# Reshaping a nanobody against CutA

Our target is the bacterial divalent-cation tolerance protein CutA.

Target sequence: MPQLLIYITASSPDEALAIGETLVGERLAACVNILPGMISMYWWQGEVQQDEECVLIAKTRDTQVESLIARVKELHSYDCPCVVALPIEKGNPAFLQWIDEQTG

Starting nanobody, numbered sequentially along the chain: QVQLVESGGALVQPGGSLRLSCAASGRPLSEFLMRWYRQAPGKEREWVAYIIESGSSTLYEDSVKGRFTISRDDARNTVYLQMNSLKPEDTAVYYCAAVLRKMFGADIYWGQGTQVTVSS

A model of the two together, with the target as the first chain:
């Protein structure tokens, strides 16, 4: 089964922690990484905005992705949160197997 | 603009129970995702429990799961945190927060907090 990194942005480390604990506890992800101190920049209403946000990275397999996205959207403080999947082309086979074992 | 006022914090012995209330005024609570946070002295504020706008989904931080219950009563414009089997580690100022979702962000409104102390 293909494994994926899921890149998620959150409004704060608290939000990232809450979502991350939920994804792991419900076996939607094998593990998560939380990286605070992310600076986001984007166009909004004709101006470039700058915000401080948090990155949440989830490691999962393809069968969980739809459920993971739905759960994040339900819990997230944004109406249109960034939740995107990046396929893992190659990796440590033992770690990839562990992802499959911890999800589902 | 919404104003939030927490109440129900007290000194309680280990194993006891408390019910915190967060009363909102100015806007209907039905517009908001509601959250409880806590902050122990000298520590960072941490999340405790979330409840979505409809009330159909809740989340709990691992250390309170099974002991704390978040609920909402939109008719009374109030959210609650029922805290059972209290431990000294639960000692903190408890805050409620109302989160108004926006497309790429959120507005977050905070109460002033209510003190919970668990000690013999």
């Amino acid at each position: 089964m293909p494994q994926l990194l899921i890149y998620i942005t959150a409004s704060s480390p608290d939000e990232a922690l809450a979502i991350g604990e939920t994804l792991v506890g419900e076996r939607l992800a094998a593990c998560v990484n939380i990286l605070p101190g992310m600076i986001s920049m984007y166009w909004w209403q004709g101006e470039v905005q700058q915000d401080e946000e948090c990155v949440l990275i989830a490691k999962t397999r393809d069968t969980q992705v739809e459920s993971l996205i739905a759960r994040v959207k339900e819990l997230h403080s944004y109406d249109c949160p960034c939740v995107v999947a990046l396929p893992i082309e190659k990796g440590n086979p033992a770690f990839l197997q562990w992802i499959d074992e911890q999800t589902g | 603009q919404v104003q939030l006022v927490e109440s129900g914090g007290a000194l309680v012995q280990p194993g006891g129970s408390l019910r915190l209330s967060c009363a909102a005024s100015g806007r209907p609570l039905s517009e908001f995702l509601m959250r409880w946070y806590r902050q122990a002295p000298g520590k960072e504020r941490e999340w405790v429990a979330y409840i979505i706008e409809s009330g159909s989904s809740t989340l709990y931080e691992d250390s309170v799961k099974g002991r704390f219950t978040i609920s909402r009563d939109d008719a009374r414009n109030t959210v609650y945190l029922q805290m059972n089997s209290l431990k000294p580690e639960d000692t903190a100022v408890y805050y409620c927060a109302a989160v108004l979702r926006k497309m790429f962000g959120a507005d977050i409104y905070w109460g002033q907090g209510t003190q919970v102390t668990v000690s013999s």

Every structure we discuss is a computer model, and every outcome is a prediction rather than a measurement.

## 1. Mutant G105R

We begin in the nanobody's CDR3 loop with G105R, which is predicted to boost binding. Glycine has no side chain and only grazes the target's Ser77 and Tyr78. Arginine reaches out to Asp51, on a target strand, and forms a salt bridge. The gain plausibly comes from pairing a positive charge with that acid, and this mutant becomes our best design so far, the incumbent.

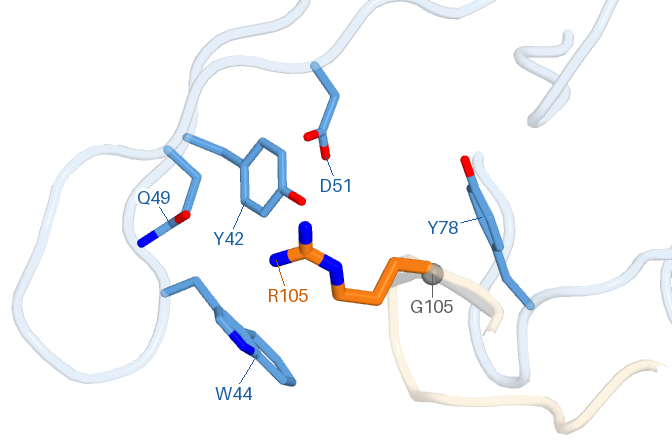
G105R, with the old residue in gray, the new side chain in orange, and the target's Tyr42, Trp44, Gln49, Asp51 and Tyr78 in blue. In every panel, a dashed line is a polar contact in that particular model; a bond that most other predictions lack is treated as absent in the text.

## 2. Mutant Y50W, M103R, A106P

Now three swaps arrive together, Y50W in CDR2 with M103R and A106P in CDR3, and the modelled interface improves. Tyr50 rests on Ala18 of a target helix, while the broader tryptophan also covers Glu15. Arg103 keeps methionine's contact with the target's Trp44, trades a backbone hydrogen bond with Cys80 for one with Asp79, and forms a salt bridge to that same aspartate. Pro106 extends alanine's contact with the target's Ser77 to Ser11 and Tyr78.

Neighbours adjust too: the binder's Phe104 leaves the target's Cys80 and meets Tyr42. We cannot divide the credit among the swaps, and all three carry forward.

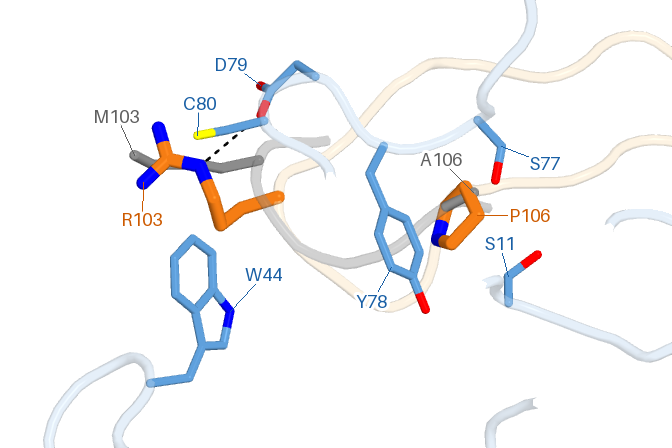
M103R and A106P beside the target's Ser11, Trp44, Ser77, Tyr78, Asp79 and Cys80.

## 3. Mutant I52N

Next comes I52N in CDR2, which is expected to enhance affinity. Isoleucine lies against the target's Glu74, whereas asparagine only skims Glu74 and Leu75. The new contacts appear elsewhere: the binder's Leu33 and Trp50 settle against the target's Leu75, and its Arg35 hydrogen-bonds to that leucine's backbone, although its Arg103 loses the salt bridge.

Perhaps removing a branched hydrocarbon from beside a charged glutamate lets the neighbours sit closer to this helix. Asn52 joins the incumbent.

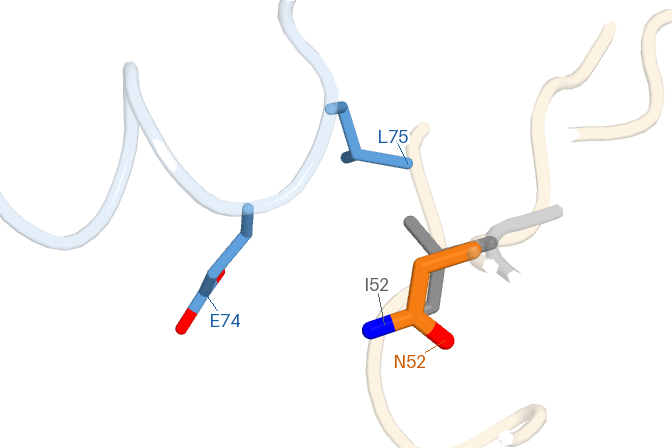
I52N with the target's Glu74 and Leu75.

## 4. Mutant S57K

Staying in CDR2, S57K underperforms badly in silico. Serine hydrogen-bonds to the target's Arg71 and Glu74, but with lysine the nanobody cannot be placed reliably, so we have no new contacts to read. You might expect a lysine to welcome a nearby glutamate. It is far longer than serine, though, and may crowd the site or be repelled by Arg71. We keep Ser57.

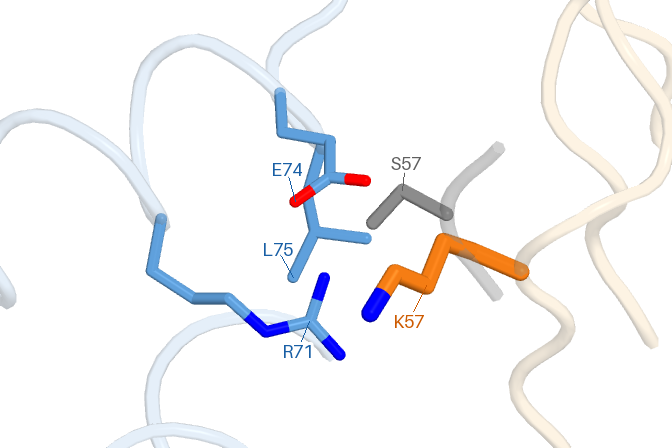
S57K near the target's Arg71, Glu74 and Leu75.

## 5. Mutant P106G

Back in CDR3, P106G is predicted to diminish binding sharply. Proline fits against the target's Ser11, Ser77 and Tyr78, while glycine just brushes the last two. The binder's Arg103 gains backbone pairing with the target's Asp79 and Cys80, but farther away its Leu33 leaves the target's Leu75 and its Thr58 loses a backbone hydrogen bond to Arg71.

Glycine removes both the ring's surface and its restraint on the backbone, and either could matter. The incumbent stands.

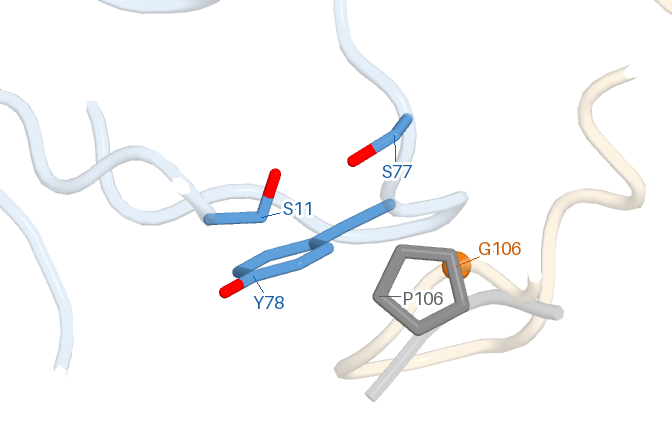
P106G with the target's Ser11, Ser77 and Tyr78.

## 6. Mutant S57T

With S57T, the predicted effect is strongly negative. Threonine keeps the hydroxyl and adds only a methyl group, yet serine's hydrogen bonds to the target's Arg71 and Glu74 disappear. The backbone bond from the binder's Thr58 goes with them.

Taken with the lysine result, this suggests a snug site with little room for anything larger than serine, which stays in place.

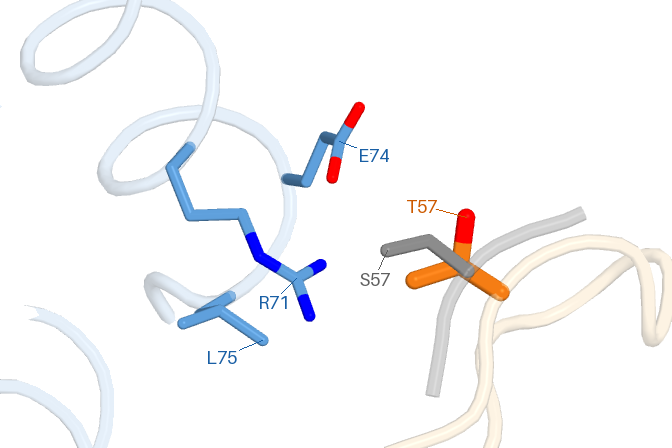
S57T alongside the target's Arg71, Glu74 and Leu75.

## 7. Mutant P106T

The swap P106T is expected to reduce affinity substantially. Threonine still lies against the target's Ser77 and Tyr78, but it misses Ser11. CDR3 picks up other contacts, with the target's Trp44 and Cys80, while the binder's Leu33 and Thr58 again lose their partners on the target helix. A side chain of roughly proline's size is apparently not enough, and the incumbent is unchanged.

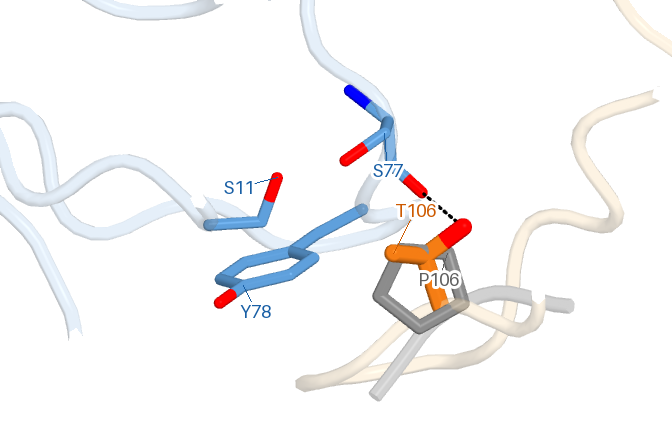
P106T beside the target's Ser11, Ser77 and Tyr78.

## 8. Mutant P106H

At the same position we have P106H, and the modelled interface deteriorates markedly. Histidine holds on to the target's Ser77 and Tyr78 and even adds a hydrogen bond to Ser77. But the contact with Ser11 is gone, as are those made by the binder's Leu33 and Thr58.

Notice that glycine, threonine and histidine share these losses. We can infer that proline's ring sets a loop shape that helps seat the rest of the nanobody. Pro106 remains.

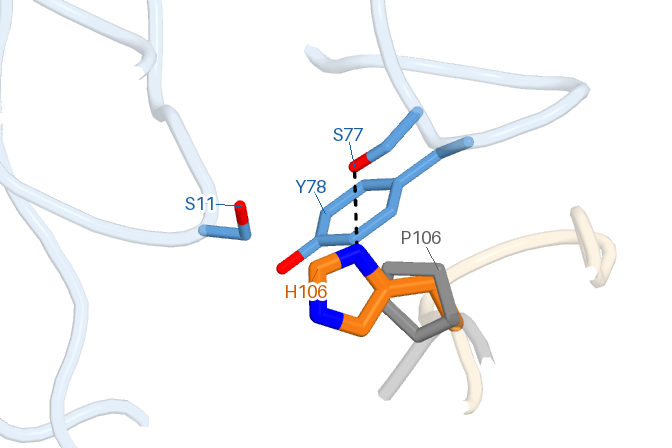
P106H near the target's Ser11, Ser77 and Tyr78.

## 9. Mutant W50Q

Returning to CDR2, W50Q is predicted to diminish binding greatly. In the incumbent, tryptophan spans the target's Glu15, Ala18 and Leu75, linking two helical stretches. The glutamine mutant yields no dependable model of the complex. A smaller, flexible, polar side chain probably cannot replace that broad aromatic face, so we retain Trp50.

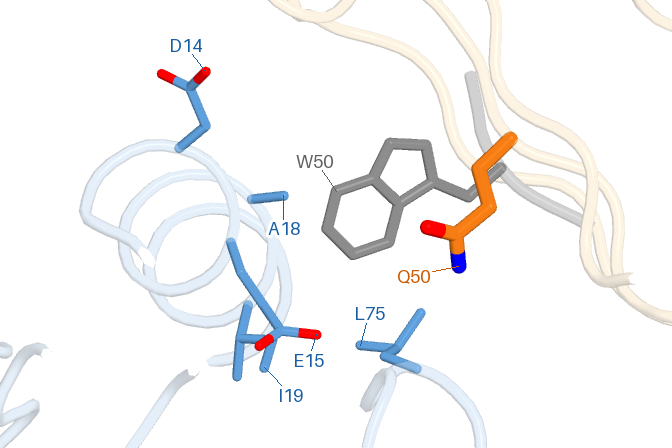
W50Q with the target's Asp14, Glu15, Ala18, Ile19 and Leu75.

## 10. Mutant L59M

Further along CDR2, L59M outperforms the incumbent in silico. Leucine contacts only the target's Leu75, while methionine also reaches Thr22 and Arg71. The binder's Asn52 now rests on Leu75 as well, although its Arg35 gives up the hydrogen bond there.

A longer, unbranched hydrophobic chain seems to follow the surface between these helices more closely. This mutant is the new incumbent.

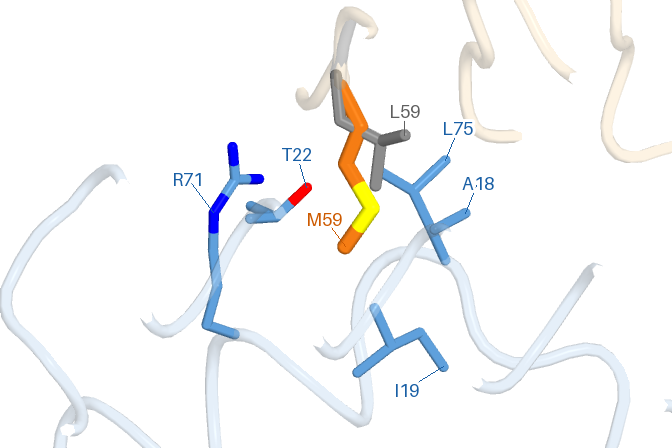
L59M among the target's Ala18, Ile19, Thr22, Arg71 and Leu75.

## 11. Mutant R101S, K102R, P106V

Here CDR3 takes R101S, K102R and P106V together, and the predicted effect is heavily negative. In the incumbent, Arg101 hydrogen-bonds to the target's backbone at Lys73, Glu74 and His76. The binder's Lys102 pairs backbone to backbone with the target's Ser77 and Asp79, and its Pro106 meets Ser11, Ser77 and Tyr78.

The mutant's placement is too uncertain to interpret. Losing proline is a reasonable suspect, as is losing arginine's reach, but we cannot separate the swaps. None is kept.

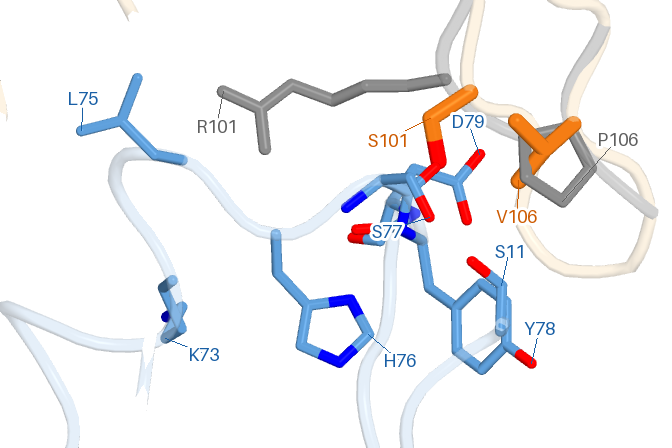
R101S and P106V laid onto the earlier design's pose, with the target's Ser11, Lys73 and Leu75 through Asp79.

## 12. Mutant R101Y

The single swap R101Y is expected to reduce affinity severely. Besides bonding to the target's backbone, arginine lies along its Ser77 and Asp79; with tyrosine, no trustworthy arrangement emerges.

Think about where this sits. A target helix is ending, and such ends typically expose carbonyl oxygens. Arginine's charged tip can donate hydrogen bonds to several at once, which tyrosine's hydroxyl presumably cannot match. Arg101 stays.

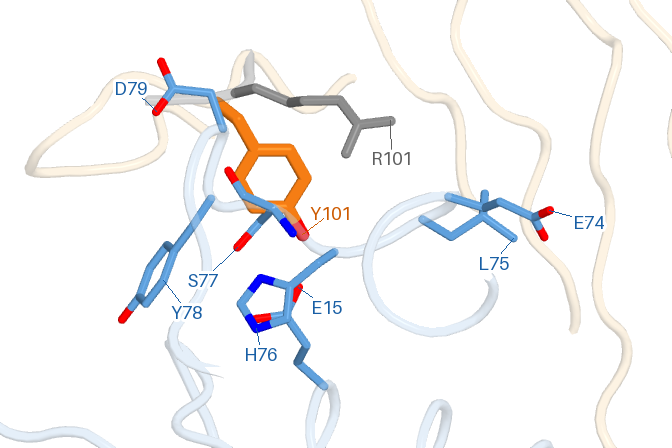
R101Y laid onto the earlier design's pose, with the target's Glu15 and Glu74 through Asp79.

## 13. Mutant N52S

For N52S, the predicted effect is about neutral. Asparagine rests on the target's Leu75, while serine makes only glancing contact with it and Glu74. The binder's Ser57 picks up contact with that leucine and loses its hydrogen bond to the target's Arg71. Position 52 appears to accept either small polar residue, and without a clear gain we keep Asn52.

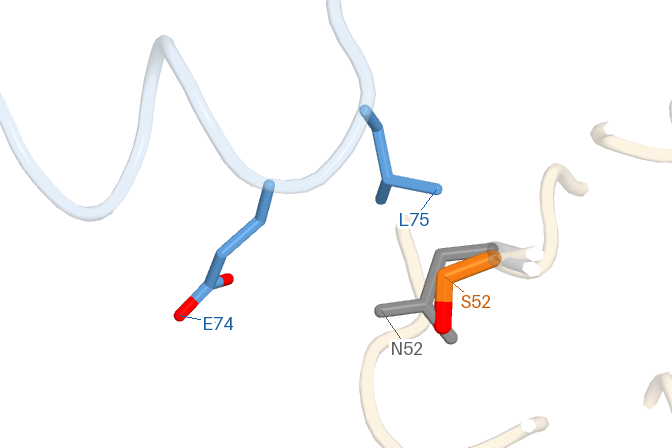
N52S beside the target's Glu74 and Leu75.

## 14. Mutant T58F

Also in CDR2, T58F roughly ties with the incumbent in silico. Both residues hydrogen-bond to the target's Arg71 through their backbone, which may be why so different a side chain is tolerated. Nearby, the binder's Met59 gains contact with the target's Ala18, while its Asn52 slips off Leu75 and its Ser57 loses the bond to Arg71. Thr58 is retained.

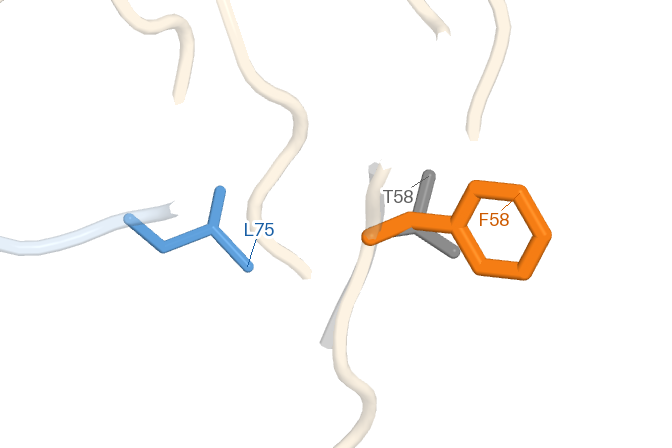
T58F with the target's Leu75.

## 15. Mutant L33Y, K102D, F104Y

Now L33Y in CDR1 comes with K102D and F104Y in CDR3, and the combination is predicted to diminish binding steeply. In the incumbent, Leu33 touches the target's Leu75, Lys102 pairs with the target's backbone at Ser77 and Asp79, and Phe104 leans on the target's Tyr42 and Trp44.

We get no reliable complex, so contacts cannot explain the result. Aspartate might repel the target's Asp79, or either tyrosine might fit poorly in a hydrophobic spot. All three swaps are dropped.

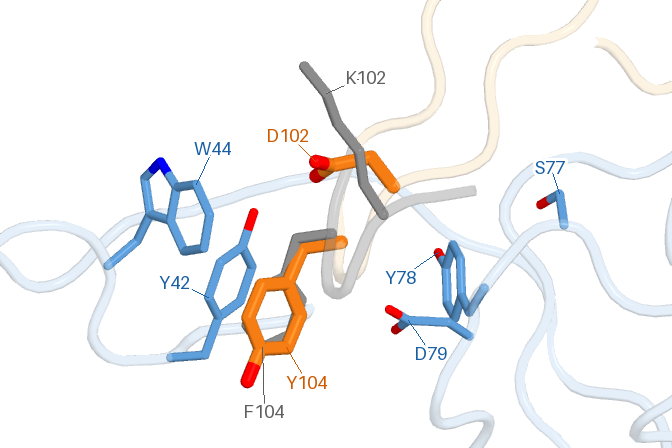
F104Y and K102D near the target's Tyr42, Trp44, Ser77, Tyr78 and Asp79.

## 16. Mutant R101M

The R101M mutant underperforms in silico by a wide margin, and its position on the target is unresolved. Methionine is long and flexible like arginine, but its side chain cannot donate hydrogen bonds to the target's Lys73, Glu74 and His76. Together with the tyrosine result, this suggests that the charged, hydrogen-bonding tip is what matters. The incumbent holds.

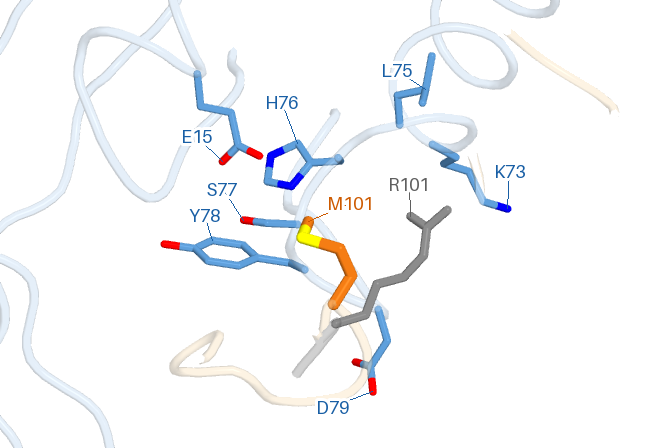
R101M laid onto the earlier design's pose, with the target's Glu15, Lys73 and Leu75 through Asp79.

## What CutA wants from a binder

Our best design overall is mutant 10, which carries Y50W, I52N, L59M, M103R, G105R and A106P and far outperforms the starting nanobody in silico.

Final sequence: QVQLVESGGALVQPGGSLRLSCAASGRPLSEFLMRWYRQAPGKEREWVAWINESGSSTMYEDSVKGRFTISRDDARNTVYLQMNSLKPEDTAVYYCAAVLRKRFRPDIYWGQGTQVTVSS

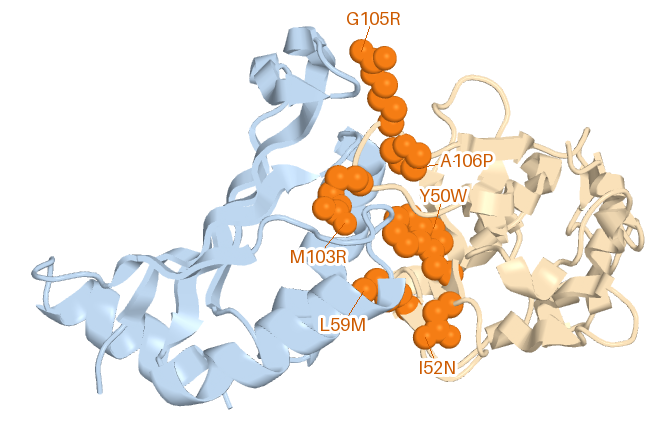
The whole final complex, with the target in pale blue, the binder in pale orange and the side chains that differ from the start as orange spheres.

So what should we take away? In CDR3, the predictions favor arginine at 101 to engage the backbone where the target helix ends, arginine at 105 to pair with the target's Asp51, and proline at 106 against the target's Ser11, Ser77 and Tyr78. Between them, the binder's Lys102 and Arg103 make backbone bonds to the target loop and its Phe104 meets the target's Tyr42 and Trp44, though none of these is tested alone.

Against the helices, the predictions favor a broad aromatic at binder position 50 and a flexible hydrophobic chain at 59, both converging on the target's Leu75. They also favor a small polar residue at 52 and serine at 57, facing the target's Glu74. Position 58, which works through its backbone, looks more forgiving.

What they advise against is enlarging Ser57, trading Trp50 for a smaller polar residue, or replacing Arg101 or Pro106. On this target, even one added methyl group can carry a large predicted cost.